Student: The target is a putative zinc ribbon domain-containing protein from the Patescibacteria group.

Target sequence: MEEKPRCQSCGMPLGIGFYGTDADGRASEEYCKLCFENGRFREPNLTLEEMIGRSIANMVDDLYMRQEEAEHLATTVIPKLKRWVGTPQIK

Starting nanobody, numbered sequentially along its chain: QVQLQESGGGLVMTGGSLRLSCAVSGRISSILVVAWFRQAPGKEREFVSGMMLYYSFAYSADSVKDRFTISRDKTKNTVYLQMNSLKPEDTAVYYCAALDLFSIRGPIGIEDFDYWGQGTQVTVSS

Predicted starting complex, target first:
Amino acid sequence: MEEKPRCQSCGMPLGIGFYGTDADGRASEEYCKLCFENGRFREPNLTLEEMIGRSIANMVDDLYMRQEEAEHLATTVIPKLKRWVGTPQIK
Amino acid sequence: QVQLQESGGGLVMTGGSLRLSCAVSGRISSILVVAWFRQAPGKEREFVSGMMLYYSFAYSADSVKDRFTISRDKTKNTVYLQMNSLKPEDTAVYYCAALDLFSIRGPIGIEDFDYWGQGTQVTVSS
Repeated sequence: MEEKPRCQSCGMPLGIGFYGTDADGRASEEYCKLCFENGRFREPNLTLEEMIGRSIANMVDDLYMRQEEAEHLATTVIPKLKRWVGTPQIK
Repeated sequence: QVQLQESGGGLVMTGGSLRLSCAVSGRISSILVVAWFRQAPGKEREFVSGMMLYYSFAYSADSVKDRFTISRDKTKNTVYLQMNSLKPEDTAVYYCAALDLFSIRGPIGIEDFDYWGQGTQVTVSS
């Protein structure tokens, strides 16, 4: 099933003004501006666990989501993104 | 179920400044983006500036990014648009809009915004 365009690193929707950039300066089709610039991840050493933890905190603090909902969403979505596929999730 | 209330519009001289406010109320959990659009008479509604509330990331149209700044006050659930160095071509009705994280069906565009305010008029006189 086609997925809606989401950043394949952090899971945020892509769209107006939020695309990252490839090495040639063109808009990235896969990664957002917060994660990806000039063909490179801004944080190349970021781990899957760190991305999940950060995402949960931001959904709770910035989007006012309940902790349990944010945990469920982040742990089910982020490990499936292209950047993280095949990375073991630490319990 | 989400209500958006704009304020701060009015008449201002060229070179002047205004600050628009968008108060967000109701069921605000999972609102992902709050953005400002504007529509001048006879023109299409166009994107001005937006804030991805996730990380409080601001972004603006190229035509205004050196003059307009969007910001957020989490304690008041309010998003602001500071408009500086105003020009007659900035004259328009300014709308606040909000997008729910779960309602996105494709690349974020104007048709994806679920909630809209009534608009506030900004008139820049020369």

Tutor: All structures and binding outcomes here are computed predictions, not measurements.

Student: What does Arg105→Trp do in the binder's CDR3?

Tutor: Predicted binding is essentially unchanged. Arg105 has no steady partner. Trp105 makes a backbone hydrogen bond to target Lys4, but binder Ile108 loses its own to target Leu14, so the changes may cancel. The starting design remains the running best.

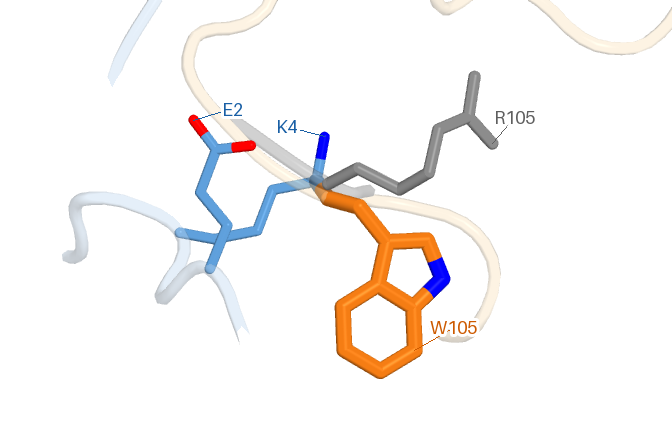
Arg105→Trp near target Glu2 and Lys4, with the old side chain gray, the new one orange and target residues blue. In every panel, a dashed line is a polar contact in that particular model; the description keeps to bonds found in a majority of the models.

Student: And Ser30→Trp + Arg105→Asp?

Tutor: Predicted affinity stays about level, so neither edit is kept. In CDR1, Trp30 preserves serine's backbone hydrogen bond to target Leu63 and adds packing against Met65 and Glu69. Asp105 only grazes target Glu2 and Lys4, while framework Arg72 loses a hydrogen bond to target Tyr64. The added contact brings no net gain.

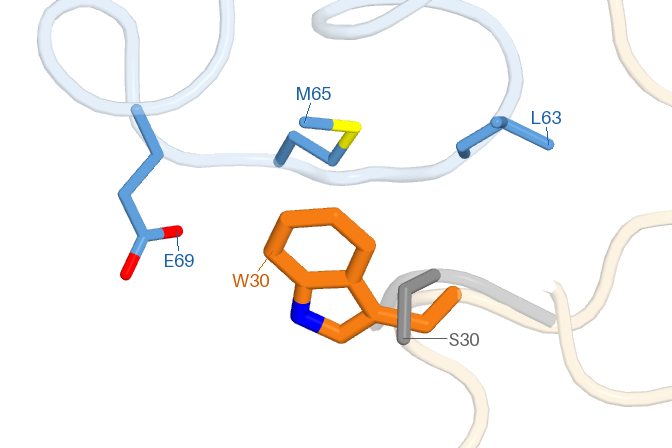
Ser30→Trp with target Leu63, Met65 and Glu69.

Student: What about Tyr54→Leu in CDR2?

Tutor: The modelled interaction gets stronger, and this becomes the running best. Tyr54 lies against target Met12, Asn58, Met59 and Leu63 and hydrogen-bonds to Ser55. Leucine gives up Ser55 but keeps the rest. Binder Tyr55 now reaches target Met12, and binder Ile108 gains a backbone hydrogen bond to target Ile16. A smaller aliphatic side chain probably fits this largely hydrophobic patch better, letting its neighbors settle.

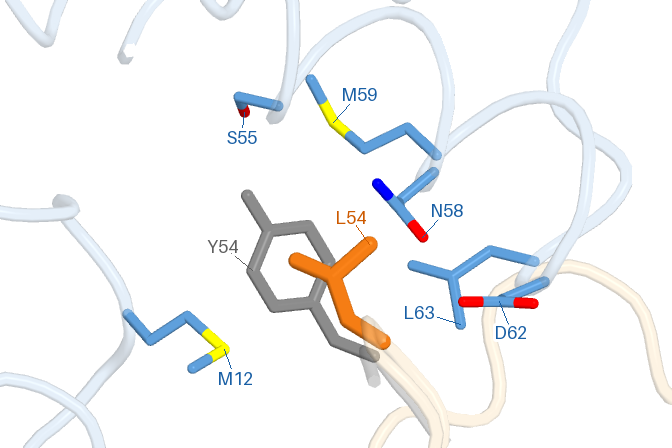
Tyr54→Leu among target Met12, Ser55, Asn58, Met59, Asp62 and Leu63.

Student: How does Phe57→Tyr + Tyr59→Arg fare?

Tutor: It is predicted to impair binding. Both positions are in CDR2. Phe57 rests on target Phe18, Lys33 and Leu34; tyrosine loses Leu34 while hydrogen-bonding to the Gly17 backbone. Arg59 trades tyrosine's contacts with target Gly17 and Phe18 for Ile16, and framework Phe47 leaves the target's Ile16 and Gly17. Poorer aromatic coverage of this loop may be the cost, though the edits cannot be separated.

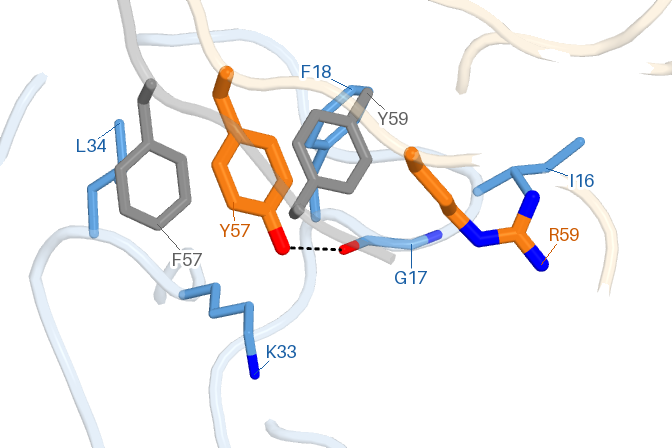
Phe57→Tyr + Tyr59→Arg beside target Ile16, Gly17, Phe18, Lys33 and Leu34.

Student: What happens with Ser30→Leu + Ile31→Leu in CDR1?

Tutor: Predicted affinity increases, and both edits join Leu54 in the running best. Leu30 retains the backbone hydrogen bond to target Leu63 and adds nonpolar contact with Met65. Position 31 only brushes target Leu63 before and after, while binder Ile28 regains contact with target Tyr64. Covering Met65 plausibly helps, but the credit belongs to the pair, and the earlier Trp30 variant reached that residue without benefit.

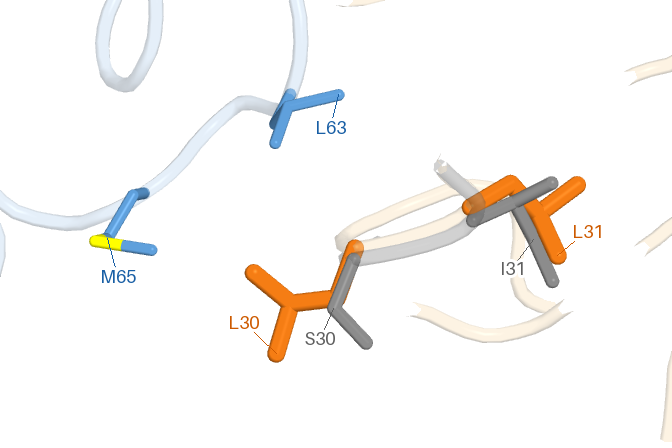
Ser30→Leu + Ile31→Leu beside target Leu63 and Met65.

Student: And Ser29→Asp + Pro107→Leu?

Tutor: Predicted binding is reduced. In CDR1, Asp29 stays as loosely associated with target Leu63 and Tyr64 as serine was. In CDR3, Pro107 lies against target Pro5, whereas leucine merely skims Leu14 and Tyr19. Binder Leu30 also loses its hold on target Leu63 and Met65. Either the added charge or the loss of proline's rigidity could be unsettling the fit.

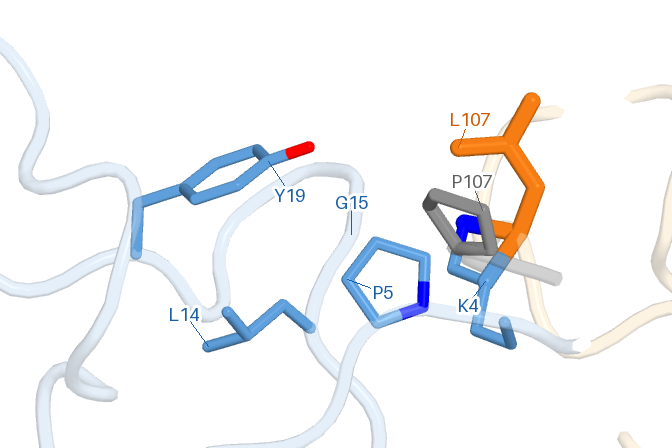
Pro107→Leu near target Lys4, Pro5, Leu14, Gly15 and Tyr19.

Student: What does Ser29→Lys + Met52→Phe give?

Tutor: A weaker modelled interaction. Lys29 packs against target Tyr64, which serine hardly reached, and Phe52 in CDR2 meets target Met12 and Phe18 just as methionine did. These contacts don't explain the decline, though a rigid ring may fit less comfortably than a flexible methionine.

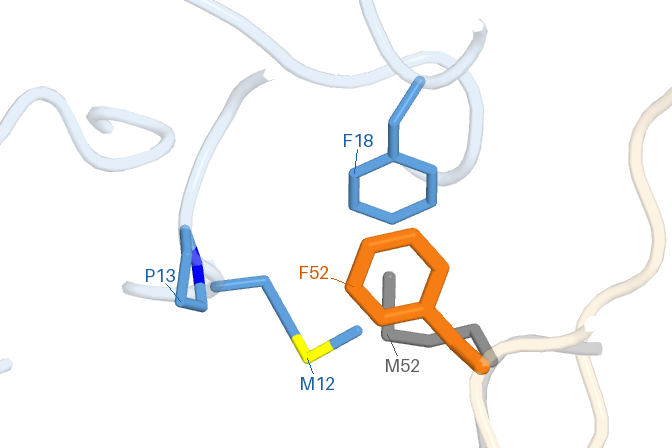
Met52→Phe with target Met12, Pro13 and Phe18.

Student: How about Leu32→Met in CDR1?

Tutor: That is expected to reduce affinity. Both side chains rest on target Pro13. Elsewhere, framework Lys74 swaps a hydrogen bond with target Asp61 for one with Tyr64. The contacts offer no clear cause; perhaps leucine's branched shape suits the proline ring better.

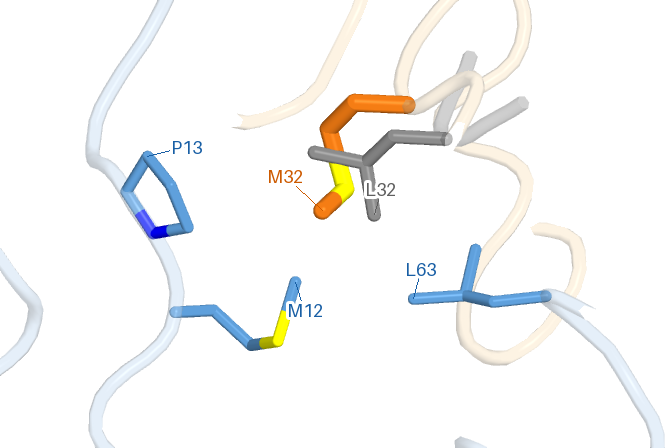
Leu32→Met near target Met12, Pro13 and Leu63.

Student: What comes of Leu53→Gln + Leu54→Phe in CDR2?

Tutor: Predicted affinity decreases sharply. Position 53 has only glancing contact either way. Phe54 keeps target Met12 and Leu63 and picks up Pro13, but loses leucine's contacts with Asn58 and Met59 on the helix. Binder Tyr55 finds target Cys10 and Met51, while binder Ile28 and Leu30 lose their contacts along target Leu63 to Met65. This suggests a shifted fit, which either the ring or the polar glutamine could cause.

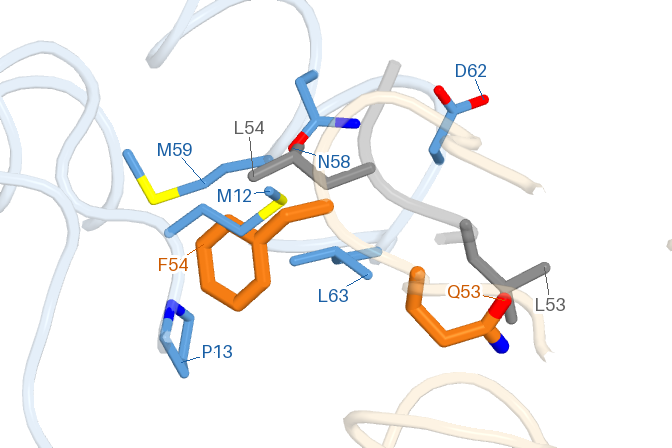
Leu53→Gln + Leu54→Phe with target Met12, Pro13, Asn58, Met59, Asp62 and Leu63.

Student: And Ser56→Gly + Phe113→Glu?

Tutor: The modelled interaction gets much weaker. In CDR2, serine and glycine both just graze target Asp62. In CDR3, Phe113 lightly touches target Ile16, and glutamate has no steady partner. Binder Leu30 again loses target Leu63 and Met65. With so little direct contact at the edited positions, the effect may be indirect, through a more flexible CDR2 or a less supported CDR3.

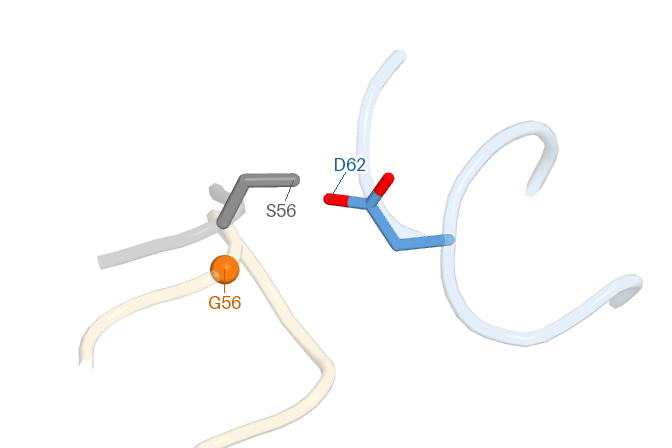
Ser56→Gly beside target Asp62.

Student: What about Ser29→Gly + Leu30→Phe?

Tutor: This pair is predicted to impair binding. Gly29 loses even serine's light contact with the target. Phe30 only brushes target Leu63, giving up leucine's backbone hydrogen bond there and its packing on Met65. Size alone is an unlikely explanation, since the larger Trp30 made both contacts, so glycine's flexibility may contribute.

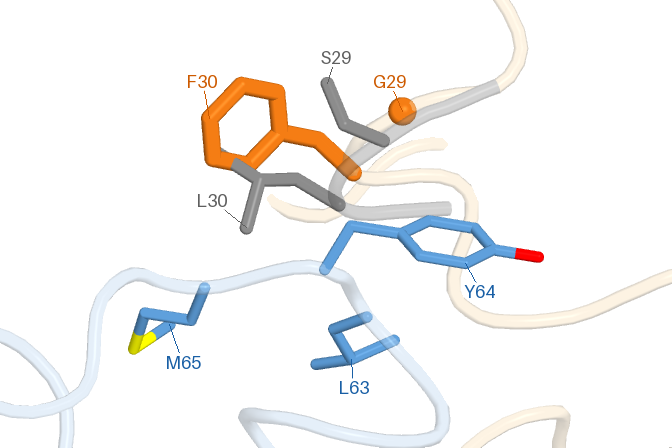
Ser29→Gly + Leu30→Phe near target Leu63, Tyr64 and Met65.

Student: How does Ser29→Arg + Ser56→Gln turn out?

Tutor: Predicted binding is improved, and both edits are carried into the running best. Each serine was only loosely in touch with the target. Arg29 lies against target Tyr64, hydrogen-bonds to its backbone and forms a salt bridge with Glu69, though it also nears the positively charged Arg66. Gln56 hydrogen-bonds to target Asp62. Longer polar side chains seem to reach partners that serine cannot, but their separate shares are unknown.

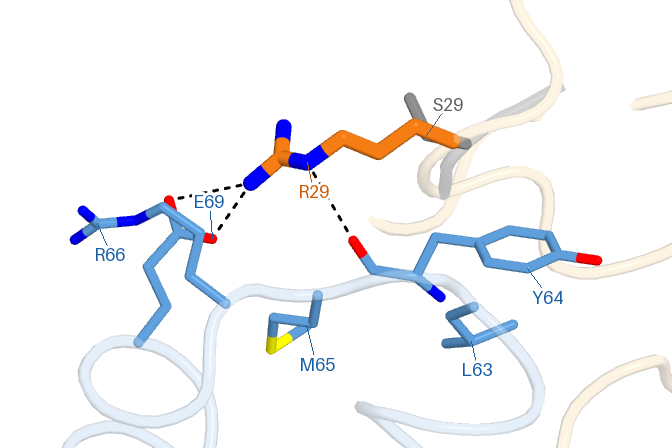
Ser29→Arg with target Leu63, Tyr64, Met65, Arg66 and Glu69.

Student: What does Leu54→Tyr do in this background?

Tutor: Predicted affinity decreases. Tyrosine restores the hydrogen bond to target Ser55 and touches Leu34, but loses leucine's packing on Met12 and Leu63. Binder Tyr55 also comes off target Met12. As in the earlier comparison, the hydrogen bond apparently does not make up for a poorer nonpolar fit.

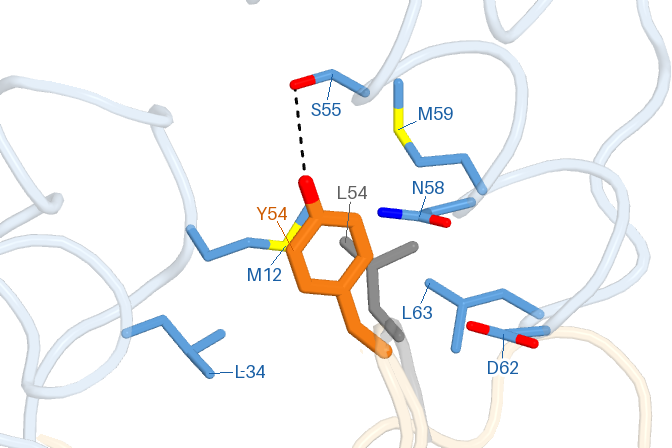
Leu54→Tyr among target Met12, Leu34, Ser55, Asn58, Met59, Asp62 and Leu63.

Student: And Phe57→Tyr + Leu101→Glu?

Tutor: The modelled interaction weakens. Tyr57 keeps phenylalanine's contacts with target Phe18, Lys33 and Leu34. In CDR3, Leu101 sits loosely by target Leu63, Met65 and Leu73, while glutamate instead forms salt bridges with Lys4 and Arg6. Binder Leu30, Leu32 and Leu54 lose target Met65, Pro13 and Met12, respectively. The new charge pairs may come at the expense of hydrophobic packing, although Tyr57 could share the blame.

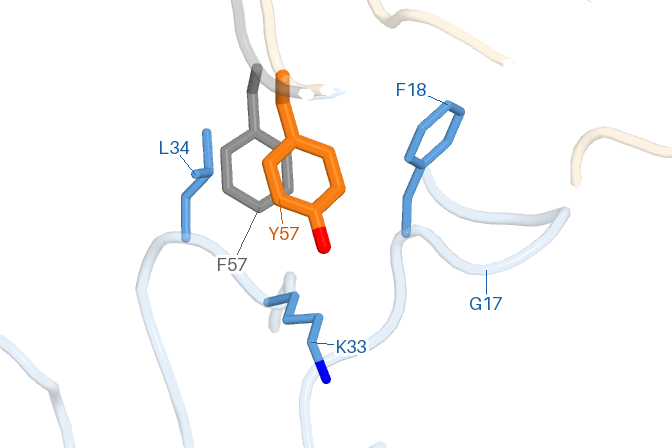
Phe57→Tyr with target Gly17, Phe18, Lys33 and Leu34.

Student: What is the effect of Ile108→Lys in CDR3?

Tutor: It is expected to reduce affinity. Ile108 rests on target Pro13 and makes backbone hydrogen bonds with Leu14 and Ile16. Lysine loses all of this and only skims target Glu2, and binder Ile104 also leaves Pro13. A nonpolar side chain probably holds CDR3 where its backbone can pair with the target loop.

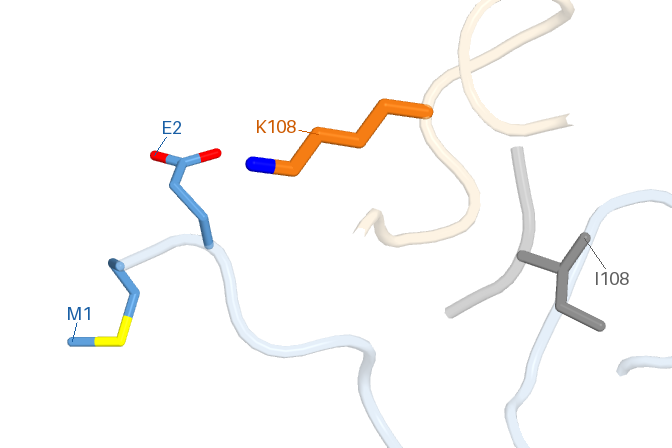
Ile108→Lys near target Met1 and Glu2, with the old binder laid onto the new pose.

Student: What about Tyr55→Leu in CDR2?

Tutor: Predicted binding is greatly reduced. Binder Tyr55 spans target Met12, Leu34, Arg54 and Asn58. Leucine keeps only the Asn58 packing and the backbone hydrogen bond to Asp62. The broad ring seems necessary to bridge the target's loops and helix, so the swap that is favored at position 54 is costly next door.

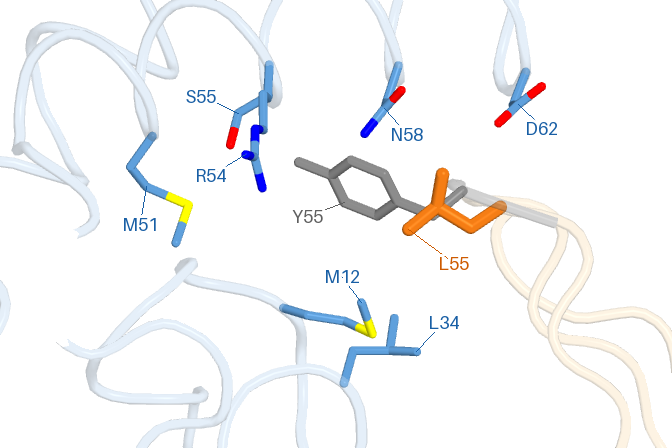
Tyr55→Leu with target Met12, Leu34, Met51, Arg54, Ser55, Asn58 and Asp62.

Student: And Leu30→Ser + Leu54→Tyr?

Tutor: Predicted affinity falls steeply. Ser30 keeps the backbone hydrogen bond to target Leu63 but loses Met65, and binder Arg29 no longer packs against target Tyr64. Tyr54 touches the same target residues as leucine here, yet binder Tyr55 again loses target Met12. The drop exceeds that for Leu54→Tyr alone, which suggests that Leu30 makes its own contribution.

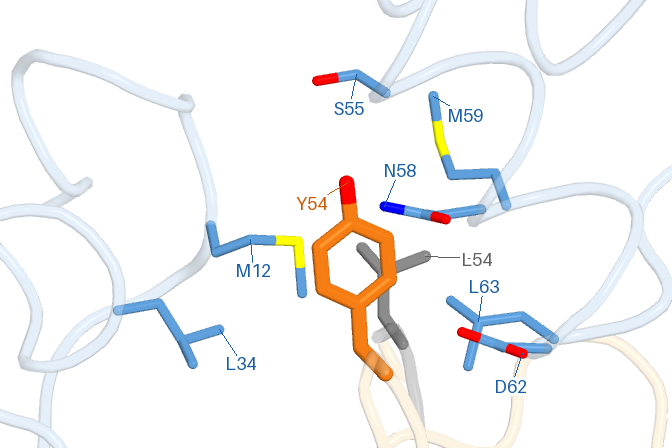
Leu54→Tyr near target Met12, Leu34, Ser55, Asn58, Met59, Asp62 and Leu63.

Student: Which design is best overall?

Tutor: The one carrying Ser29→Arg + Ser30→Leu + Ile31→Leu + Tyr54→Leu + Ser56→Gln. Its predicted binding is far better than the starting design's, though confidence in the modelled interface is only moderate.

Final sequence: QVQLQESGGGLVMTGGSLRLSCAVSGRIRLLLVVAWFRQAPGKEREFVSGMMLLYQFAYSADSVKDRFTISRDKTKNTVYLQMNSLKPEDTAVYYCAALDLFSIRGPIGIEDFDYWGQGTQVTVSS

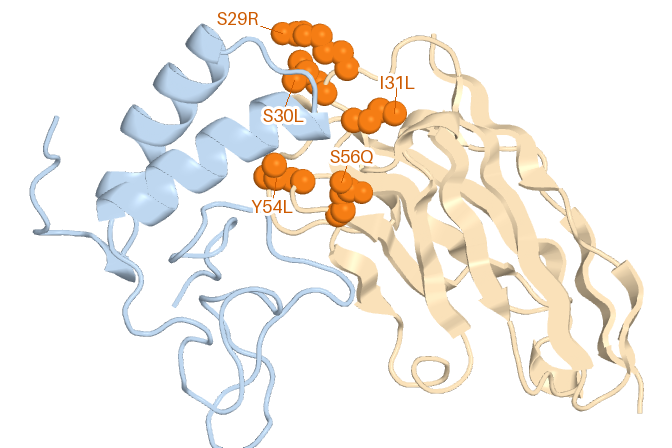
The final complex, with the target pale blue, the binder pale orange and side chains that differ from the start as orange spheres.

Student: What does this target want from a binder?

Tutor: The predictions favor close nonpolar packing with polar contacts around it. In CDR2, they favor compact Leu54 against target Met12, Met59 and Leu63, beside the broad ring of Tyr55 reaching Leu34 and Arg54. Binder Met52, Phe57 and Tyr59 cover target Phe18, though they were changed only in pairs of edits.

In CDR1, they favor Leu30 on target Met65 with its backbone bonded to Leu63, and Leu32 on target Pro13. In CDR3, hydrophobic Ile108 also meets Pro13 and pairs with the target loop's backbone. Binder Arg29 and Gln56 are favored together, reaching target Tyr64, Glu69 and Asp62.

The predictions argue against an aromatic ring at binder position 54, leucine at 55, methionine at 32 and lysine at 108. They also caution, less directly, against glycine at 29 or 56, and against gaining a salt bridge or hydrogen bond at the cost of existing hydrophobic packing.